The target was a corrinoid adenosyltransferase from Bacillota, possibly a single domain of the full protein. Enzymes of this family attach an adenosyl group to the cobalt of vitamin B12 and related corrinoids.

Target sequence: MKITTKTGDQGSTDVRNQRLEKDHPLIGTLGLIDEVMASFIYAQANYPEKLDEFKDRVQELVLMSAIVAGYKTIDAFKQELITNLETTIDAVQHLDLDWYYPFNDVYRATLNVLRTQVRKMERSIIATFKETTDYPIIRIYVNRLSDYIFALMNKV

Starting binder sequence: SDEDIDILVRIAIYMAVFDEPDEAADFLIDFTREYLGPEAAEEAADRLLERYGDRVSPELKEAIRERM

Computed backbone of the complex, before any changes:
């Protein structure tokens, strides 16, 4: 009876630990989004004529950060953001695309680094959605984002 | 942590560029206070104003000060 009311202490400890882990992973995910935005900017700054569209990607990631943090509603994240990525992906679907390592090709090497960072960010977002609100449209967007970068690596 | 505060400051600055300064200030102060505590929220505000004050809009700075 009173030993079972000490269950509240045990439960409080568990809840506190769960909240700390949940809250900490959310900030970690915001940090990965920040890192990916920095990498998009780095790529755009080095290749401004080829990658001017990366300004739009950064704006989309800022919106995503605000939604993930709970300071914008999901309604602001429009389907067109996904469709725009898919247009680029679809442009190279007819090619026989092989994975390759872009040695001596700083442009594609830069994009490849970004692609791997986007995939790391995607994993963090998926893990965060297990502990918070799940947004399927964001899951789709971040999944397409790495494919979009891979498609850019394979354009002439 | 100190790195966590830097992350939140950078995101708030990006939000102010692409969105409303009031929403960016709400994020910086209220999110930091909720997840890292009131001392971290005060540090986040001070850090933004001290390190980035010359590079951000007067509207963002005022919105931050109003919430301190």
């Amino acid at each position: 009876m009173k030993i079972t009311t000490k269950t509240g202490d045990q439960g409080s400890t568990d809840v506190r630990n769960q909240r700390l882990e949940k809250d900490h992973p959310l900030i970690g995910t915001l940090g990965l989004i920040d890192e990916v935005m920095a990498s998009f900017i780095y790529a755009q700054a080095n290749y401004p004529e080829k990658l001017d569209e990366f300004k739009d990607r950064v704006q989309e990631l800022v919106l995503m950060s605000a939604i993930v943090a709970g300071y914008k509603t999901i309604d602001a994240f429009k389907q067109e953001l996904i469709t725009n990525l898919e247009t680029t992906i679809d442009a190279v679907q007819h090619l026989d695309l092989d994975w390759y390592y872009p040695f001596n090709d700083v442009y594609r090497a830069t994009l490849n680094v970004l692609r791997t960072q986007v995939r790391k960010m995607e994993r963090s977002i998926i893990a965060t959605f297990k502990e918070t609100t799940d947004y399927p449209i964001i899951r789709i967007y971040v999944n397409r984002l790495s494919d979009y970068i891979f498609a850019l690596m394979n354009k002439v | 942590s100190d790195e966590d505060i830097d992350i939140l400051v950078r995101i708030a600055i990006y939000m102010a560029v692409f969105d409303e300064p009031d929403e960016a200030a709400d994020f910086l102060i209220d999110f930091t206070r909720e997840y890292l505590g009131p001392e971290a929220a005060e540090e986040a505000a001070d850090r933004l104003l001290e390190r980035y004050g010359d590079r951000v809009s007067p509207e963002l700075k005022e919105a931050i000060r109003e919430r301190m």

The site was a largely helical surface, with target Leu26, Ile27, Leu30, Asp34 and Met37 along one side and Val62, Ala66, Ala69 and the loop residues Tyr71 and Lys72 along the other. The 68-residue minibinder met it through its first two helices. All structures and effects on binding described here were computed, and none was measured experimentally. Each mutant was built from, and compared with, the best design so far, termed the baseline.

## Mutant I7H

Ile7, in the binder's first helix, lay against target Leu30 and Gly31. With I7H, predicted binding was improved, and the mutant became the baseline. The histidine contacted target Gly31, Asp34 and Glu35 and hydrogen-bonded to Asp34, while binder Leu8 reached target Leu30 and binder Ile11 reached Asp34. A polar ring probably suited this acidic patch better than a hydrocarbon.

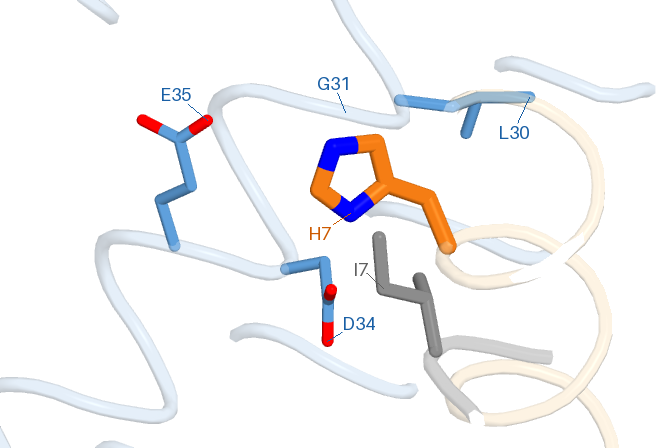
I7H near Leu30, Gly31, Asp34 and Glu35, with the old side chain gray, the new one orange and target residues blue. Dashes in these pictures mark polar contacts in a single prediction; the text goes by what most predictions agree on, which may be fewer bonds.

## Mutant E3Q/Y14M

In the first helix, Glu3 had no steady partner, whereas Tyr14 rested on target Met37, Ile41 and Val62. E3Q/Y14M was predicted to be neutral and was not kept. Gln3 stayed free, Met14 retained only Val62, and the binder shifted position, perhaps offsetting the lost packing.

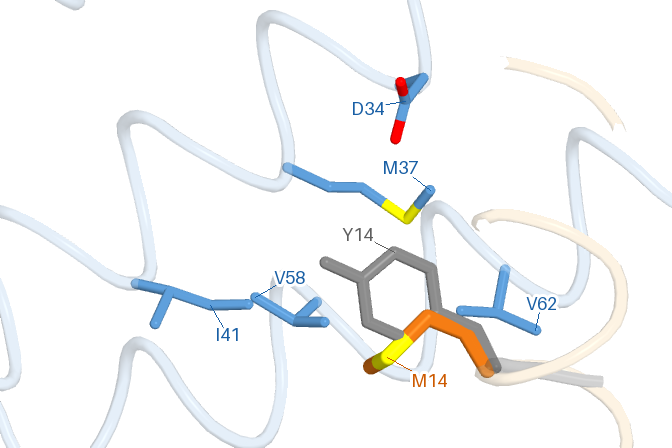
Y14M with target Met37, Ile41 and Val62.

## Mutant I11V

Ile11, also in the first helix, touched target Leu30 and Asp34. The predicted effect of I11V was strongly negative. Valine no longer reached Leu30, and packing of binder His7 against target Asp34 and of binder Met15 against target Ala66 was lost. Removing one carbon apparently loosened the surrounding interface.

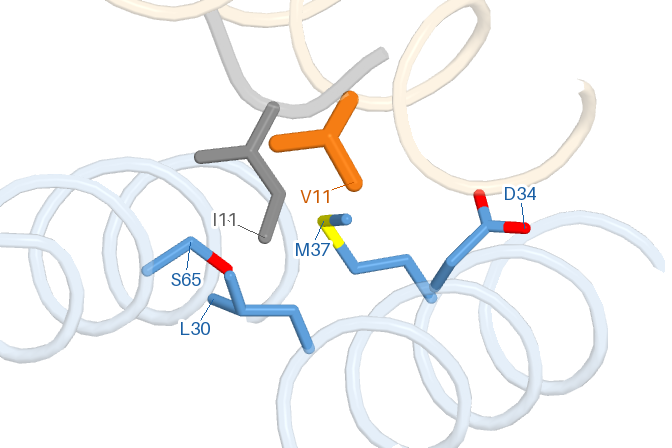
I11V with target Leu30 and Asp34.

## Mutant R33K

Arg33, in the second helix, only grazed target Leu20. R33K left predicted binding unchanged, and the baseline stood. Lysine found no steady partner, and binder Met15 lost contact with target Val62; neither interaction seemed important.

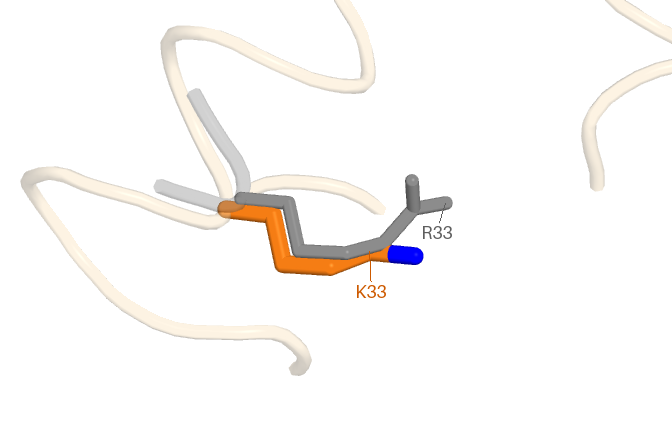
R33K, with no target residue close enough to be drawn.

## Mutant Y35L

Tyr35, in the second helix, covered target His24, Leu26 and Ile27. Y35L scored far below the baseline. Leucine kept Leu26 and Ile27 but missed His24, although binder Leu8 gained contact with Ile27. The smaller side chain may have covered this patch less well than the broad phenol ring.

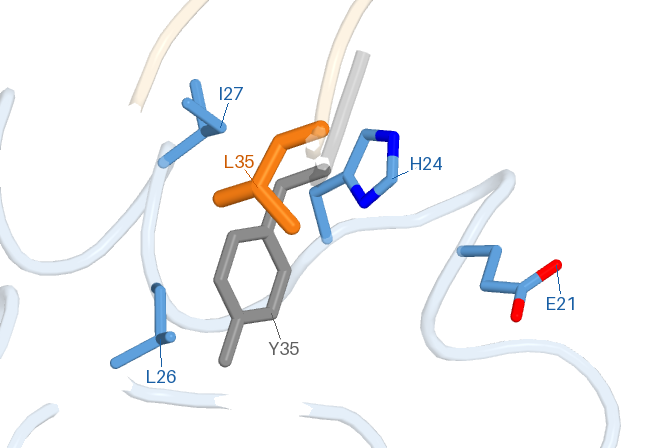
Y35L with target His24, Leu26 and Ile27.

## Mutant E20D/E23I

Binder Glu20 sat in a loop without steady target contact, and Glu23, in the second helix, formed a salt bridge with target Lys72. E20D/E23I was predicted to be beneficial, and both substitutions were carried forward. Asp20 remained free and Ile23 only brushed target Tyr71 and Lys72, but binder Met15 now met target Ser65, and binder Asp19 lay closer against Lys72. This repacking may have outweighed the lost salt bridge, though neither substitution was tested alone.

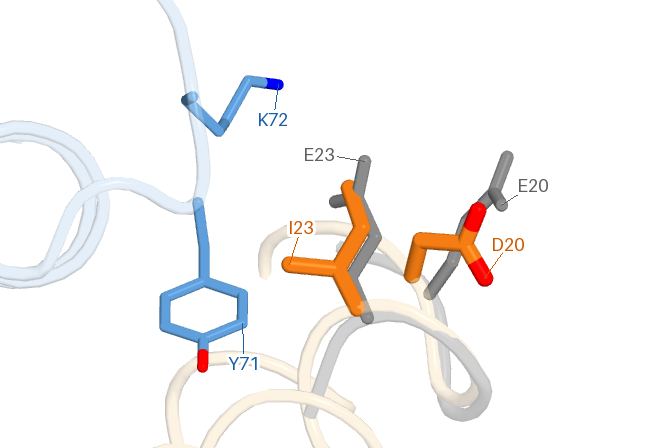
E20D/E23I with target Tyr71 and Lys72.

## Mutant F18Y

Phe18, late in the first helix, leaned on target Gln59 and Val62. F18Y scored level with the baseline and was set aside. Tyrosine kept the same partners, suggesting that its hydroxyl was tolerated but added little.

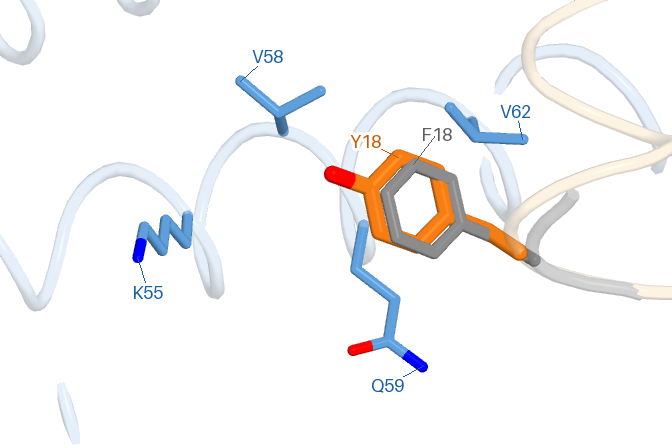
F18Y with target Gln59 and Val62.

## Mutant D30E

Asp30, in the second helix, made only glancing contact with target Tyr71. The predicted effect of D30E was neutral, leaving the baseline in place. The longer acid remained equally marginal to the interface.

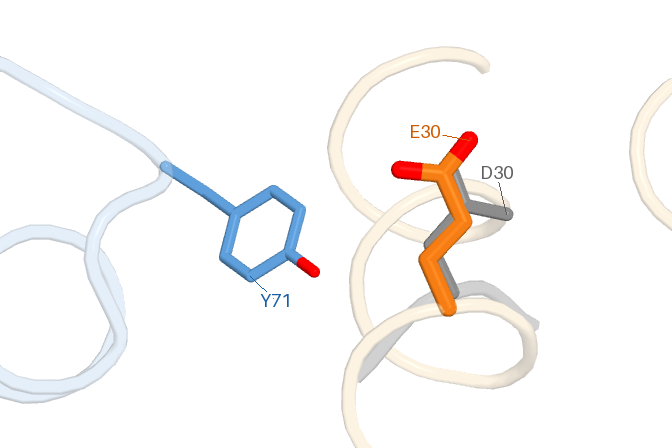
D30E with target Tyr71.

## Mutant F27H/Y35F

In the second helix, Phe27 contacted target Leu30, Ala69 and Tyr71, and Tyr35 contacted target His24, Leu26 and Ile27. F27H/Y35F greatly reduced predicted binding. His27 kept only Tyr71, Phe35 lay against target Leu20 and Ile27, and binder Leu8 lost Leu30. A polar ring may have fitted the nonpolar Leu30 and Ala69 poorly, but either substitution could have contributed.

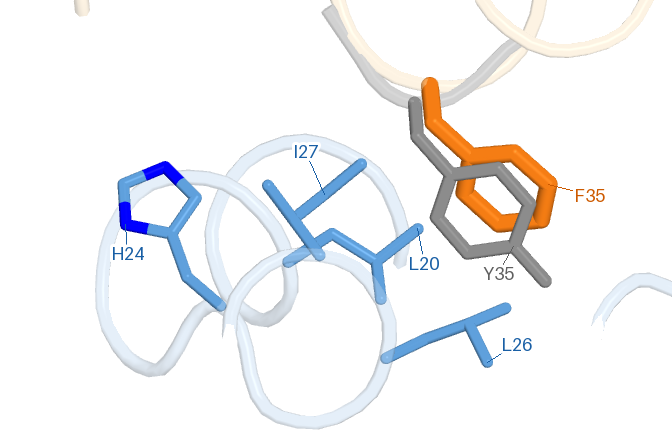
Y35F with target Leu20, His24, Leu26 and Ile27.

## Mutant F31L

Phe31, in the second helix, nestled among target Leu26, Ile27, Leu30, Ala69 and Tyr71, with a backbone hydrogen bond to Tyr71. F31L was predicted to be neutral and was not adopted. Leucine retained Ile27, Tyr71 and the hydrogen bond, while binder Leu36 lost Ile27. Binder Glu3 also moved away from the like-charged target Glu35, which may have compensated for the reduced packing.

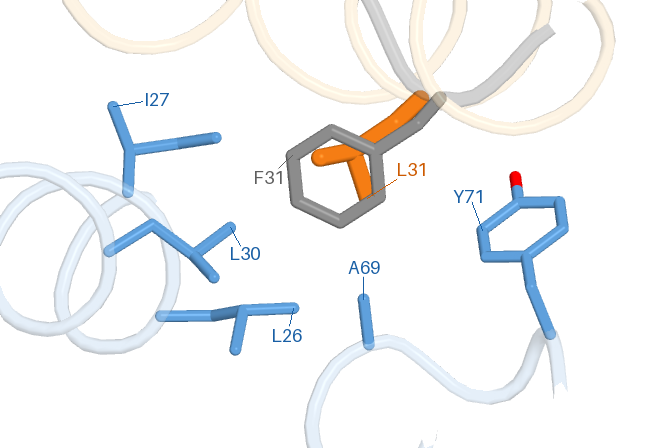
F31L with target Leu26, Ile27, Leu30, Ala69 and Tyr71.

## Mutant F18W

F18W enlarged the binder ring lying on target Gln59 and Val62. Predicted binding was unchanged, as was the baseline. Tryptophan exchanged Val62 for target Val58, so this position appeared to have room for different aromatic rings.

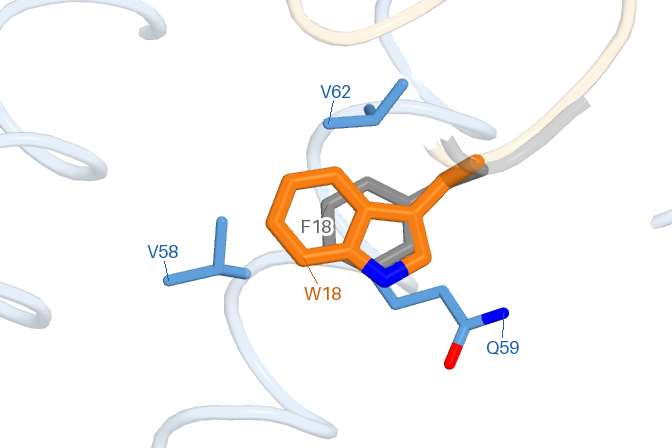
F18W with target Val58, Gln59 and Val62.

## Mutant Y35R

Y35R placed a flexible cation where binder Tyr35 had covered target His24, Leu26 and Ile27. The mutant scored below the baseline. Arginine left these partners for target Asp23, presumably uncovering the nonpolar patch. The contacts alone did not explain why this cost less than leucine had.

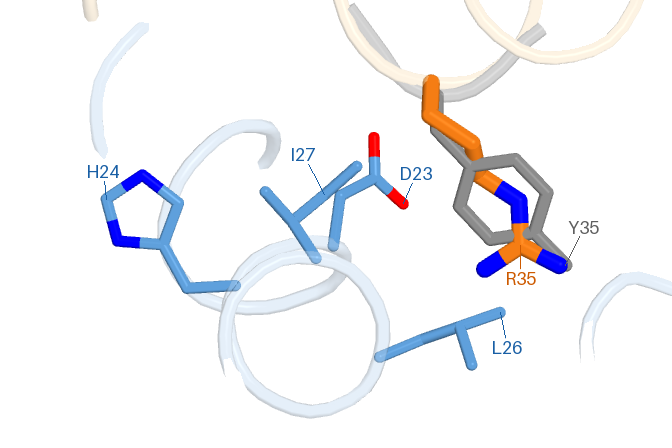
Y35R with target Asp23, His24, Leu26 and Ile27.

## Mutant D4E/A16G

In the first helix, Asp4 touched target Ile27, and Ala16 had no steady partner. D4E/A16G had a neutral predicted effect and was not retained. Glu4 preserved the Ile27 contact and Gly16 made none. Binder Tyr35 traded target His24 for Asp23, suggesting that His24 itself was dispensable.

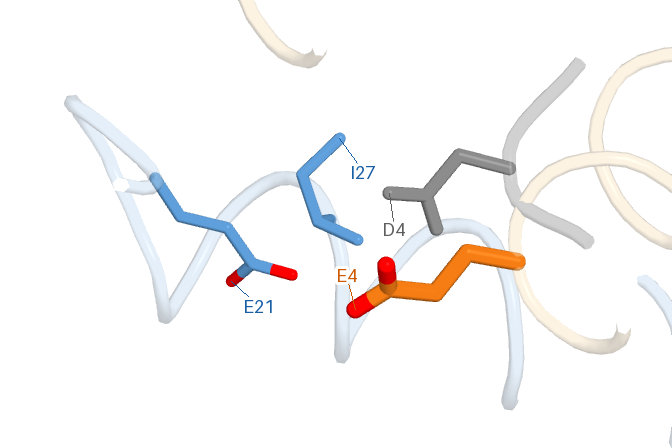
D4E with target Glu21 and Ile27.

## Mutant D4Y/I11V

D4Y/I11V altered binder Asp4, beside target Ile27, and binder Ile11, against target Leu30 and Asp34. The pair was predicted to be deleterious. Tyr4 still touched Ile27, while Val11 again fell short of Leu30. Valine was the likely cause, given its earlier effect alone; the milder penalty here might have reflected Tyr4 or the newer baseline.

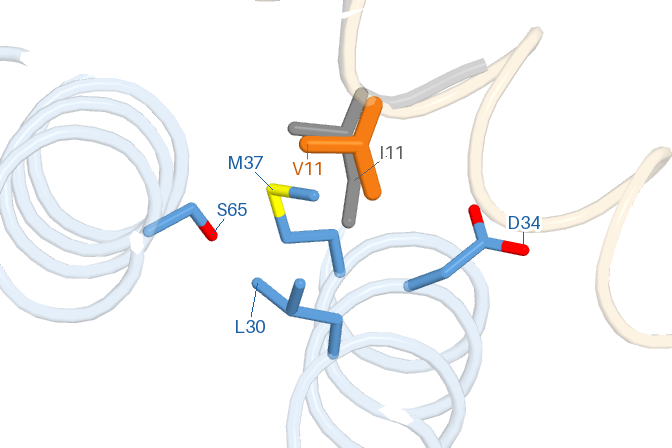
I11V with target Leu30, Asp34, Met37 and Ser65.

## Mutant H7L/I11K

Binder His7 contacted target Gly31, Asp34 and Glu35, hydrogen-bonding to Asp34, and binder Ile11 touched target Leu30 and Asp34. H7L/I11K scored far below the baseline. Leu7 met Leu30, Gly31 and Asp34 without that bond, while Lys11 lay along Leu30 and hydrogen-bonded to its backbone and to target Ser65. Binder Leu8 and Arg10 lost their packing against Leu30 and Asp34, respectively. The new bonds probably could not repay burying a charge and removing the histidine, though the two costs were not separated.

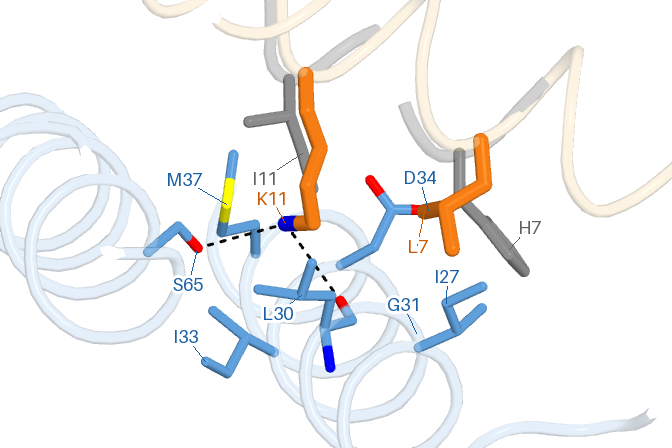
H7L/I11K with target Leu30, Gly31, Asp34 and Ser65.

## Mutant F27N

F27N put a small amide in place of the binder ring spanning target Leu30, Ala69 and Tyr71. Predicted binding was sharply reduced. Asparagine, like histidine, kept only Tyr71. Binder Asp26 gained a backbone hydrogen bond to Tyr71, and binder Asp19 lost its packing against target Lys72. This single substitution supported the inference that position 27 needed nonpolar bulk.

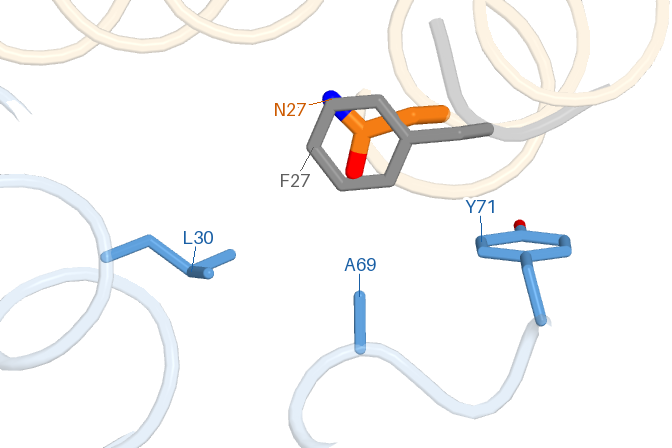
F27N with target Leu30, Ala69 and Tyr71.

## Mutant F31W

F31W introduced a larger ring where binder Phe31 sat among target Leu26, Ile27, Leu30, Ala69 and Tyr71. It was predicted to be highly deleterious. Tryptophan kept these neighbors but replaced the backbone hydrogen bond to Tyr71 with a bond to the Ala69 backbone. Binder Ile23 and Asp26 gained contacts with Tyr71, but binder Leu8, Asp19 and Tyr35 lost packing against Leu30, Lys72 and Ile27, respectively. The indole probably crowded the pocket and displaced nearby residues.

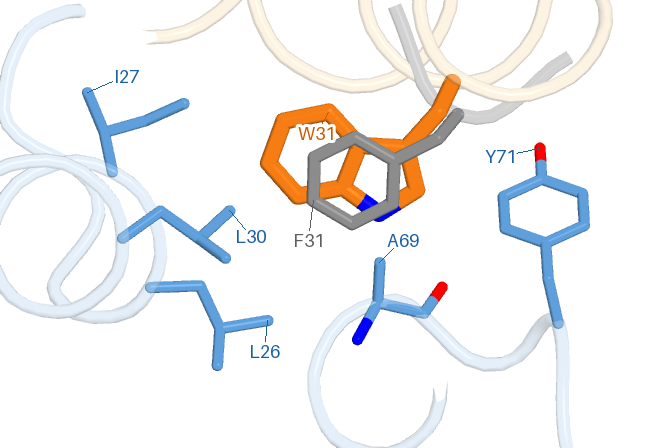
F31W with target Leu26, Ile27, Leu30, Ala69 and Tyr71.

## Mutant S1A/F31Y

S1A/F31Y changed the binder's terminal Ser1, which had no steady partner, and Phe31, in its pocket between target Leu26, Ile27, Leu30, Ala69 and Tyr71. The predicted effect was large and negative. Ala1 stayed free, and the tyrosine lost only Ala69. So small a change in contacts did not explain the drop, but an added hydroxyl in a tight, nonpolar pocket was a plausible cause.

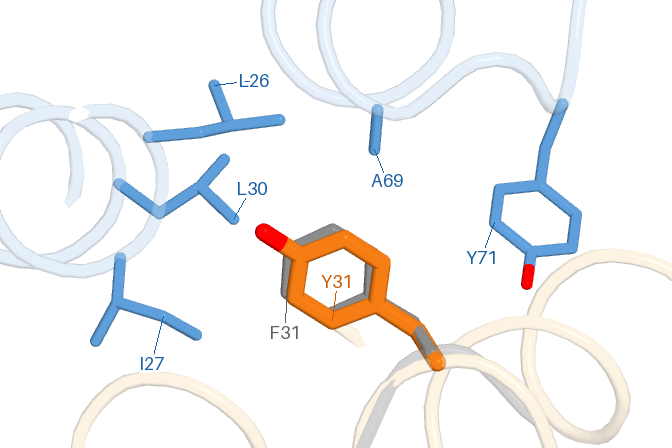
F31Y with target Leu26, Ile27, Leu30, Ala69 and Tyr71.

## Mutant D19I

Asp19, at the end of the first helix, lay against target Lys72 and formed a salt bridge with it. D19I scored above the baseline and replaced it. Isoleucine stayed against Lys72 and also reached target Val62. Extra nonpolar contact was apparently worth more than the ion pair.

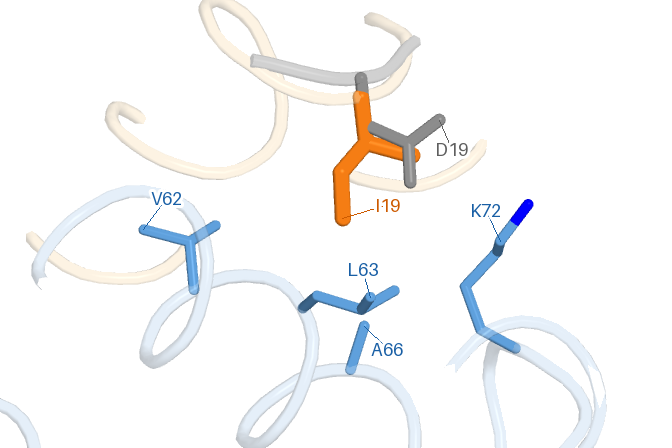
D19I with target Val62, Leu63, Ala66 and Lys72.

## The resulting design

The best design combined I7H/D19I/E20D/E23I. It scored far above the starting binder, and its interface was predicted with confidence.

Final binder sequence: SDEDIDHLVRIAIYMAVFIDPDIAADFLIDFTREYLGPEAAEEAADRLLERYGDRVSPELKEAIRERM

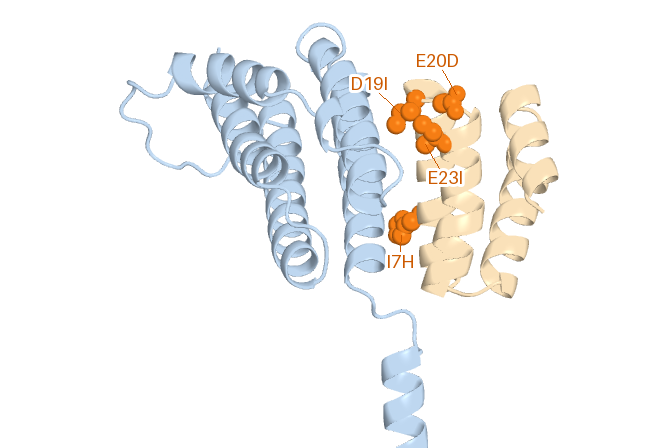
The whole final complex, with the target pale blue, the binder pale orange and side chains that differ from the start as orange spheres.

The predictions favored a hydrophobic core against target Leu26, Ile27, Leu30, Ala69 and Tyr71, carried by binder positions 11, 27, 31 and 35. Position 11 needed the reach of isoleucine, and position 27 a large nonpolar ring. Position 31 accepted phenylalanine or leucine, while position 35 did best with tyrosine. Beside this core, the predictions favored a hydrogen-bonding histidine at position 7 for target Asp34, and isoleucine at position 19 between target Val62 and Lys72. Salt bridges to Lys72 were dispensable, position 18 accepted each aromatic tried, and positions 30 and 33 tolerated conservative changes. The changes to avoid were shortening position 11 and probably charging it, making position 27 polar, enlarging position 31 beyond phenylalanine, and removing the ring at position 35.